Reading mutations in a minibinder for a MarR-type protein

A phenylalanine on one of the target's helices offers its ring to the binder, in a site that mixes nonpolar side chains with polar and charged ones. The target is an HTH marR-type domain-containing protein from Micromonosporaceae, and the binder is a helical minibinder of 74 residues. Every verdict on binding comes from a predicted interface, so structures and outcomes alike are computed, not measured.

Target sequence: MSASTRRQIAGVYRPPVNSRPAPPPRPDAVAQLCRTANTVRAHLERTVLREAGMTWTSYDVLVLICARRVVEPRAIAVEVGIAKATLTNTLSMLVDRDLVRRQLHERDRRRVVVRPTQAGLDLARELQRLVHARQAELFAGPGMPPRDNIAHVLRVVATRSRPDDASRGGEDAR

Starting design: MGLVARALDWAIFPYESEGKPAAAAFMRDFKRDFRELVRRQGPLSPQLDSALALLVMMLVGQDFTDEDAERARR

Folding the sequences together gives this model.
Amino acid sequence: MSASTRRQIAGVYRPPVNSRPAPPPRPDAVAQLCRTANTVRAHLERTVLREAGMTWTSYDVLVLICARRVVEPRAIAVEVGIAKATLTNTLSMLVDRDLVRRQLHERDRRRVVVRPTQAGLDLARELQRLVHARQAELFAGPGMPPRDNIAHVLRVVATRSRPDDASRGGEDAR
Amino acid sequence: MGLVARALDWAIFPYESEGKPAAAAFMRDFKRDFRELVRRQGPLSPQLDSALALLVMMLVGQDFTDEDAERARR
Repeated sequence: MSASTRRQIAGVYRPPVNSRPAPPPRPDAVAQLCRTANTVRAHLERTVLREAGMTWTSYDVLVLICARRVVEPRAIAVEVGIAKATLTNTLSMLVDRDLVRRQLHERDRRRVVVRPTQAGLDLARELQRLVHARQAELFAGPGMPPRDNIAHVLRVVATRSRPDDASRGGEDAR
Repeated sequence: MGLVARALDWAIFPYESEGKPAAAAFMRDFKRDFRELVRRQGPLSPQLDSALALLVMMLVGQDFTDEDAERARR
């Protein structure tokens, strides 16, 4: 249980009275990776996105709109995984900055679509570049898992999801 | 939609732009298989989702190449 800030409240053991103490919990590697992922995302938001007046939410929304070129707000909320109210506020901010625009659907005026502006496309590309550069700064250097090992783990997880994965013992977990 | 899917979109788009088609294909294939996992079994725990997203970010930050992607497919 060394996932960094495991509660350091009190000793888990009283002096034993001929009782065998339980082994200490092992650190949960997945929990440690989760905490690190959250720290890295917060760092990237603070040092890259915030300087452009963006959060991860507004960045994700902008990038999605840029990639799709035309998209309905409902699809944005579903794909980004945010509440409708959050999306409404996010779109209003992006519209106010002239990064995206709302338009009526060409064939159904009751439907609204969202499109990027040129400024929105330019900002999305620049922020993607800056995020990539900061990721390179964070993860370059010794002590990191080899790229081959990381890629292998991702493949193994994805393969285990397949319906016909019989696990004939060909899997190679490192 | 989870963090791993967002990290993959961030990787796929620049790799396509930079002429790294095998690296982009690796990320796209993983995203496809990951979506199928979620469709069949429901979303991953938030912990596992974040852990996979970090691994994607590490891979991107270590300059994942087409040669790396080809080795991982073999």

Each mutant is made from, and compared with, the best design so far, called the incumbent.

What does P14M do in the binder's first helix? Predicted affinity falls sharply. Pro14 rests against the target's His132, and with methionine the model finds no reliable placement for the binder. A long, flexible chain may be a poor partner for that ring.

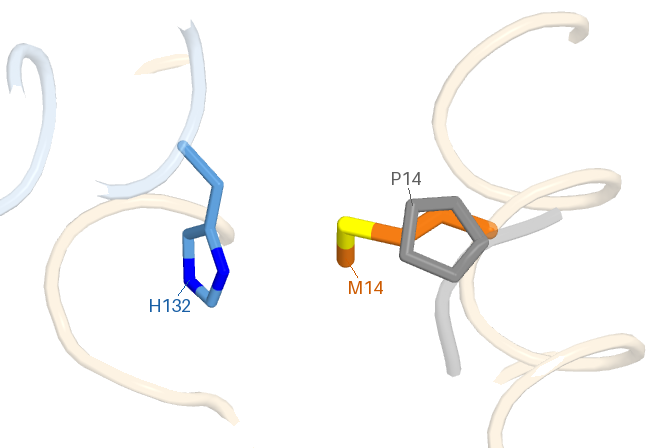
P14M beside target His132, with the old side chain gray, the new one orange and the target blue. Only one of the repeated predictions is pictured each time, with dashes for its possible hydrogen bonds; some don't hold up in repeat predictions, and the text doesn't count them.

How does M58L+A72R fare? It scores far below the incumbent. Met58, in the binder's third helix, lies against target Phe139 and Pro145, while the backbone of Ala72, in the fourth, hydrogen-bonds to target Arg155. The mutant's binding mode is uncertain; either leucine's shorter reach or a positive charge near Arg155 could be responsible.

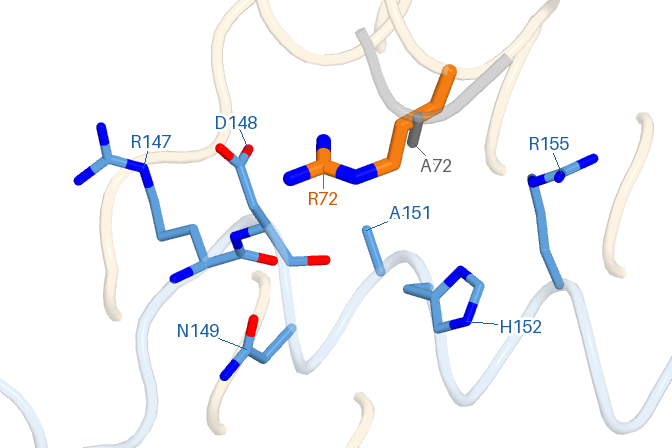
A72R laid onto the incumbent's pose, near target Arg147, Asp148 and Arg155.

What follows from V60P? The modelled interaction gets much weaker. Val60 touches the target's His132 from the third helix, and the mutant has no dependable pose. Proline lacks a backbone amide hydrogen and may distort that helix.

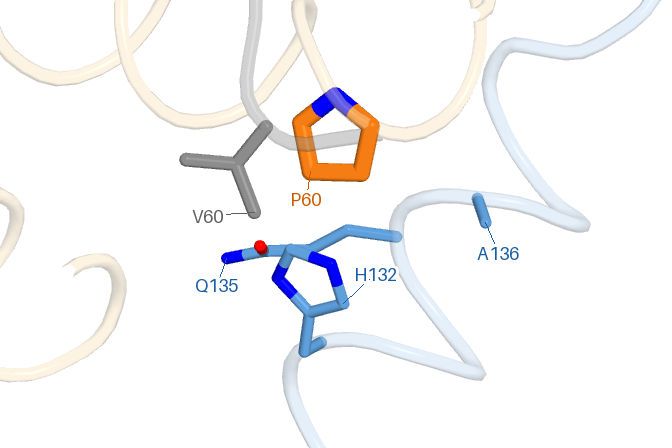
V60P with target His132, Gln135 and Ala136.

Where does R40K+V60L rank? It scores far below the incumbent. Arg40, in the binder's second helix, hydrogen-bonds to the backbone of target Ser161 and leans on Pro163. Lysine may miss that bond, or leucine may crowd target His132, but no trustworthy complex emerges to decide.

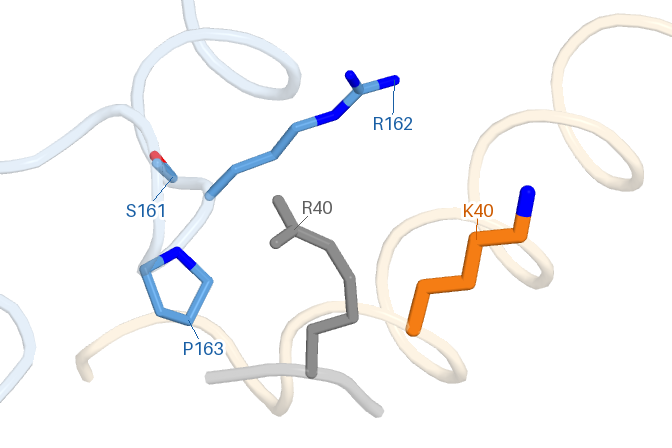
R40K with target Ser161, Arg162 and Pro163.

Does F26A+V56F help or hurt? It is computed to be strongly unfavorable. Binder Phe26 covers target Ala151, Leu154 and Arg155 from the second helix, and Val56 meets the same leucine from the third. The mutant cannot be placed reliably, perhaps because one mutation leaves a hollow or the other overfills its space.

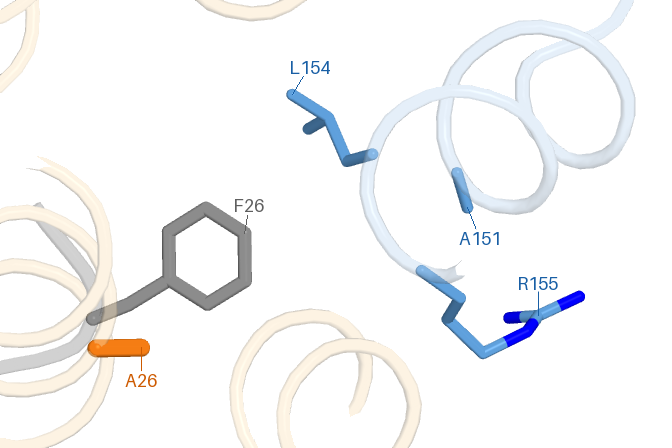
F26A with target Ala151, Leu154 and Arg155.

What about R40E+L55K? By the model, this mutant is far less likely to bind, and its position is unresolved. Binder Leu55 sits against target Ile150, a nonpolar contact where lysine's charge is probably costly. Glutamate's side chain also cannot donate arginine's hydrogen bond to target Ser161, so either mutation may contribute.

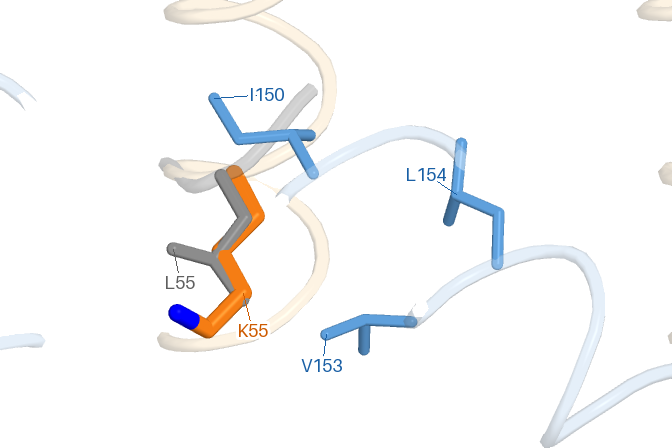
L55K with target Ile150, Val153 and Leu154.

What happens with M58F alone? Predicted affinity falls steeply. Methionine's fit against target Phe139 and Pro145 gives way to an uncertain complex. Phenylalanine is also nonpolar, which suggests that shape matters here.

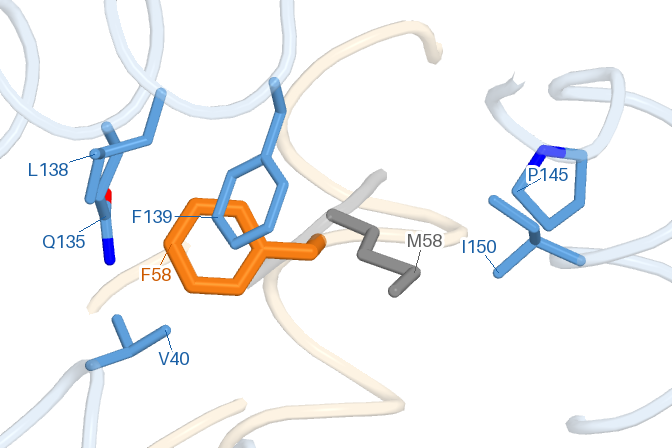
M58F laid onto the incumbent's pose, near target Phe139, Pro145 and Ile150.

How does M1Y, at the binder's amino terminus, compare? It scores below the incumbent. Met1 only grazes the target from Val78 to Gly81, and tyrosine keeps no consistent contact. Such faint contacts do not explain the drop.

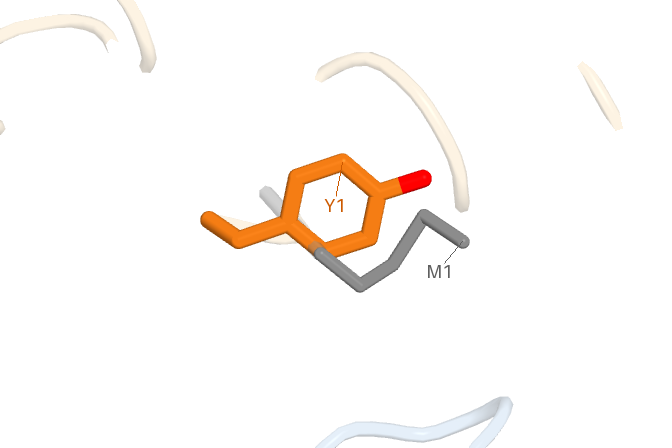
M1Y with the old binder laid onto the new pose and no target residue near enough to draw.

What is the effect of M58W? The modelled interaction gets far weaker, with no credible pose. Leucine, phenylalanine and tryptophan have now all appeared in losing mutants, though leucine came with another mutation. The space by target Phe139 and Pro145 seems to suit methionine's slim, flexible chain.

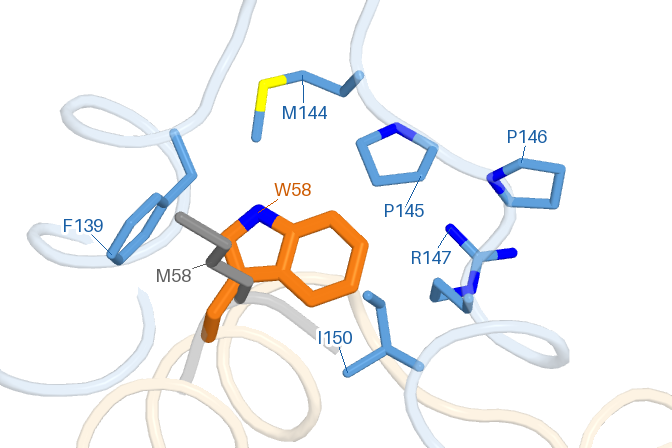
M58W with target Phe139, Met144, Pro145 and Ile150.

How does the third helix take Q62I? The mutation is computed to be highly unfavorable. Binder Gln62 lies along target Phe139 and Arg147, hydrogen-bonds to the backbone of Pro145, and bonds to Arg147 through its own backbone. Isoleucine has no side-chain amide, which may be why the mutant finds no settled position.

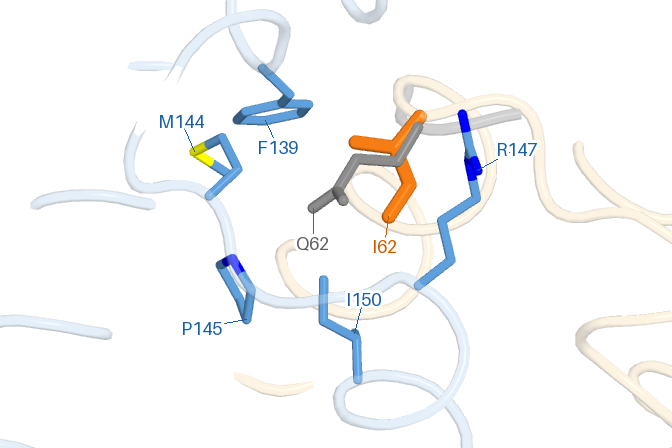
Q62I with target Phe139, Pro145 and Arg147.

What comes of F13I+F26N? Predicted affinity falls a long way, and the docking becomes unreliable. The binder gives up one ring against target Gln128 and another over Ala151, Leu154 and Arg155. Both mutants lacking Phe26 fare poorly, hinting that its bulk is useful, but neither isolates it.

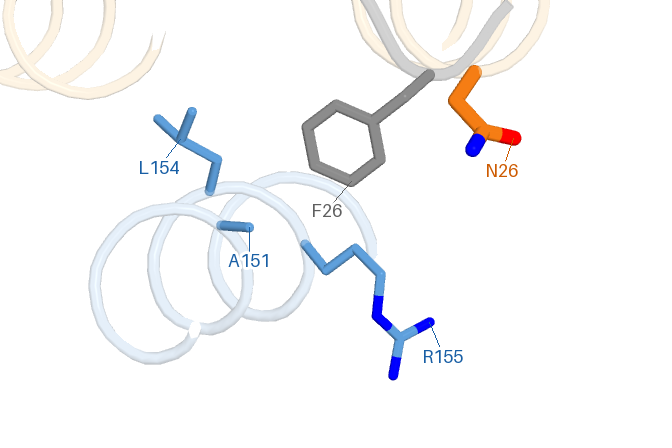
F26N laid onto the incumbent's pose, near target Ala151, Leu154 and Arg155.

Which way does W10Q+L59F go? It scores far below the incumbent. Binder Trp10 contacts target Trp56 and Tyr59 and hydrogen-bonds to Asp60, while binder Leu59 nestles among target Arg147, Ile150 and Ala151. Without a clear mutant pose, lost ring packing at 10 and crowding at 59 are both plausible.

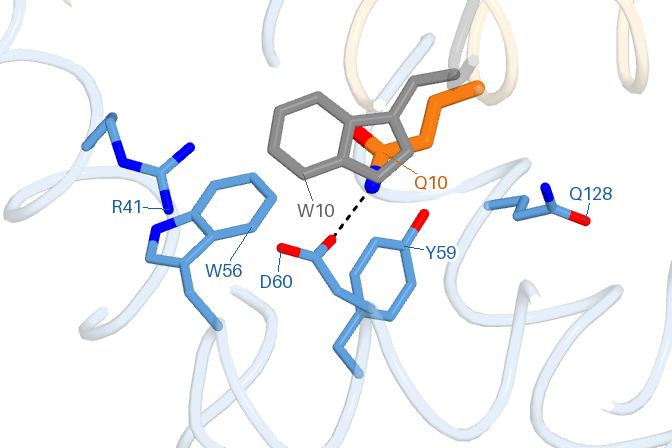
W10Q with target Trp56, Tyr59 and Asp60.

And W10H alone? Predicted affinity rises sharply, and this mutant becomes the incumbent. Histidine keeps the contact with target Tyr59 and the hydrogen bond to Asp60, trades Trp56 for Val63, and bonds to His132 through its backbone. Binder Phe13 loses touch with target Gln128. A smaller polar ring apparently fits this partly polar patch better.

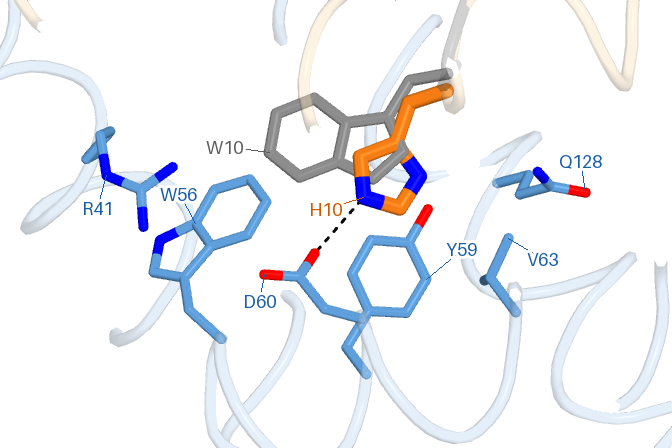
W10H with target Trp56, Tyr59, Asp60 and Val63.

With His10 in the binder, what does P14F+D63G do? The modelled interaction gets much stronger, and both mutations carry forward. Phe14 contacts target Gln128 and His132, as proline does in the incumbent, and adds a backbone hydrogen bond to Gln128. Binder Arg6 gains target Leu64, His10 bonds to target Gln128, and Phe13 reaches target Cys66. Lost are His10's backbone bond to target His132 and the contacts of binder Leu3 and Phe26 with target Arg41 and Ala151, respectively.

Binder loop residue 63 only brushes target Arg147 before and after. An aromatic ring at 14 may seat the first helix where methionine did not, but the backgrounds differ and glycine's share is unknown.

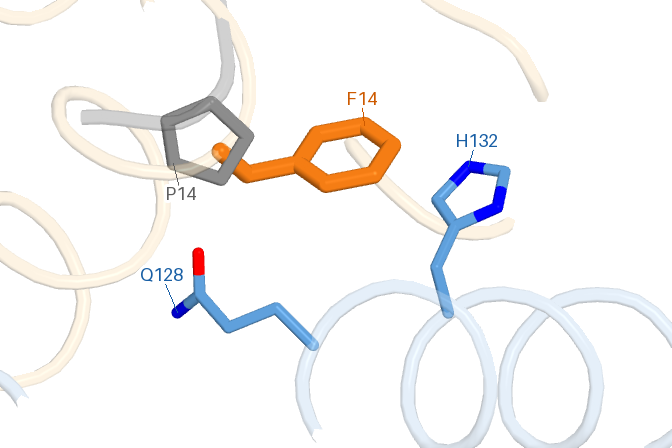
P14F with target Gln128 and His132.

How does A25Y+L54Y measure up? It is far less likely to bind, by the model. Binder position 25 has no lasting target contact either way. Tyr54 keeps leucine's target partners, Leu33, Thr36, Ala37 and Phe139, and adds Val40. However, binder Arg6 leaves target Leu64 and nears the like-charged Arg41, His10 loses a bond to target Gln128, and Phe34 leaves target Leu154. Tyrosine may be too large or polar for this pocket, though its effect is not isolated.

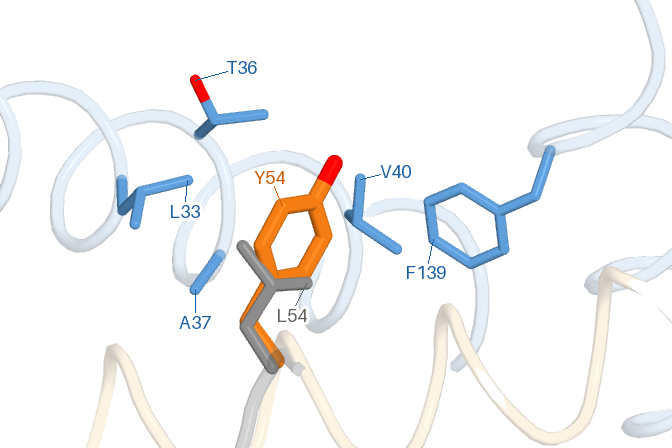
L54Y with target Leu33, Thr36, Ala37, Val40 and Phe139.

What results from E18Y+M57H? The pair is computed to be strongly unfavorable. Tyr18 skims target Arg129, where glutamate had no stable partner, and His57 adds a hydrogen bond to methionine's contact with target Gln135. Meanwhile, binder Phe14 and Ser50 lose their bonds to target Gln128 and Arg41, respectively, and Arg6 leaves target Leu64. These losses may outweigh the new bond.

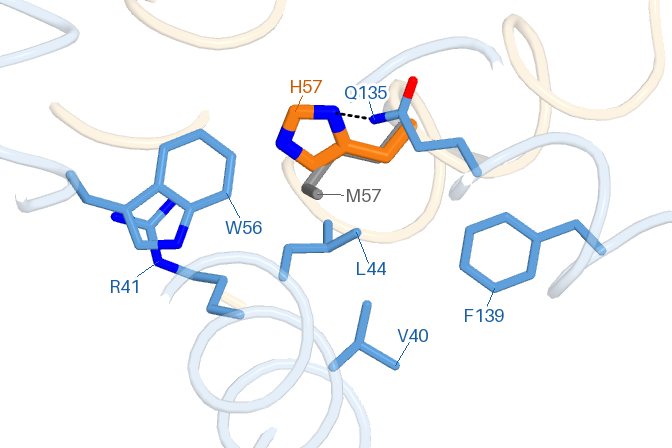
M57H with target Val40, Arg41, Gln135 and Phe139.

Where does V13 land in the mutant F13V? It scores below the incumbent. Phe13 by now spans target Val63, Cys66, Ala67, Ala124, Arg125 and Gln128, whereas valine scarcely reaches Gln128. Binder His10 and Phe14 also lose bonds to that glutamine, suggesting that the large ring steadies the first helix against the target.

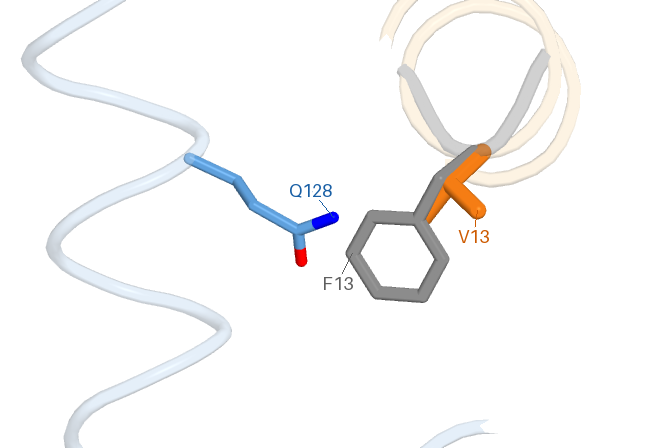
F13V near target Gln128, with the old binder laid onto the new pose.

The best design overall is W10H+P14F+D63G, with a confidently modelled interface and predicted affinity far above the start's.

Final design: MGLVARALDHAIFFYESEGKPAAAAFMRDFKRDFRELVRRQGPLSPQLDSALALLVMMLVGQGFTDEDAERARR

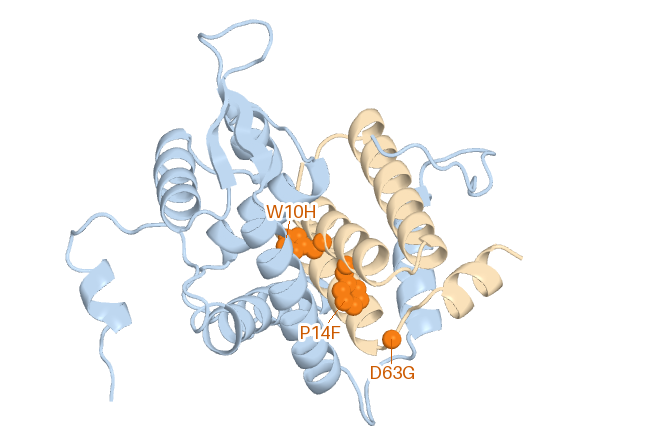
The final complex, with the target pale blue, the binder pale orange and W10H+P14F+D63G as orange spheres.

For this target, the predictions favor a first helix with a small, hydrogen-bonding ring at 10, facing target Tyr59 and Asp60, and a large nonpolar ring at 13. They also favor phenylalanine at 14, against target Gln128 and His132, though it appears only alongside Gly63.

On the binder's third helix, they favor flexible methionine at 58 by target Phe139 and glutamine at 62 to bond with the target's backbone. Paired mutations give more tentative support to binder leucines at 54, 55 and 59, Met57 and Phe26. The predictions disfavor proline at 60 and rings at 58, and probably charge or extra bulk along this nonpolar face. An added contact is no sure gain when established ones are lost elsewhere.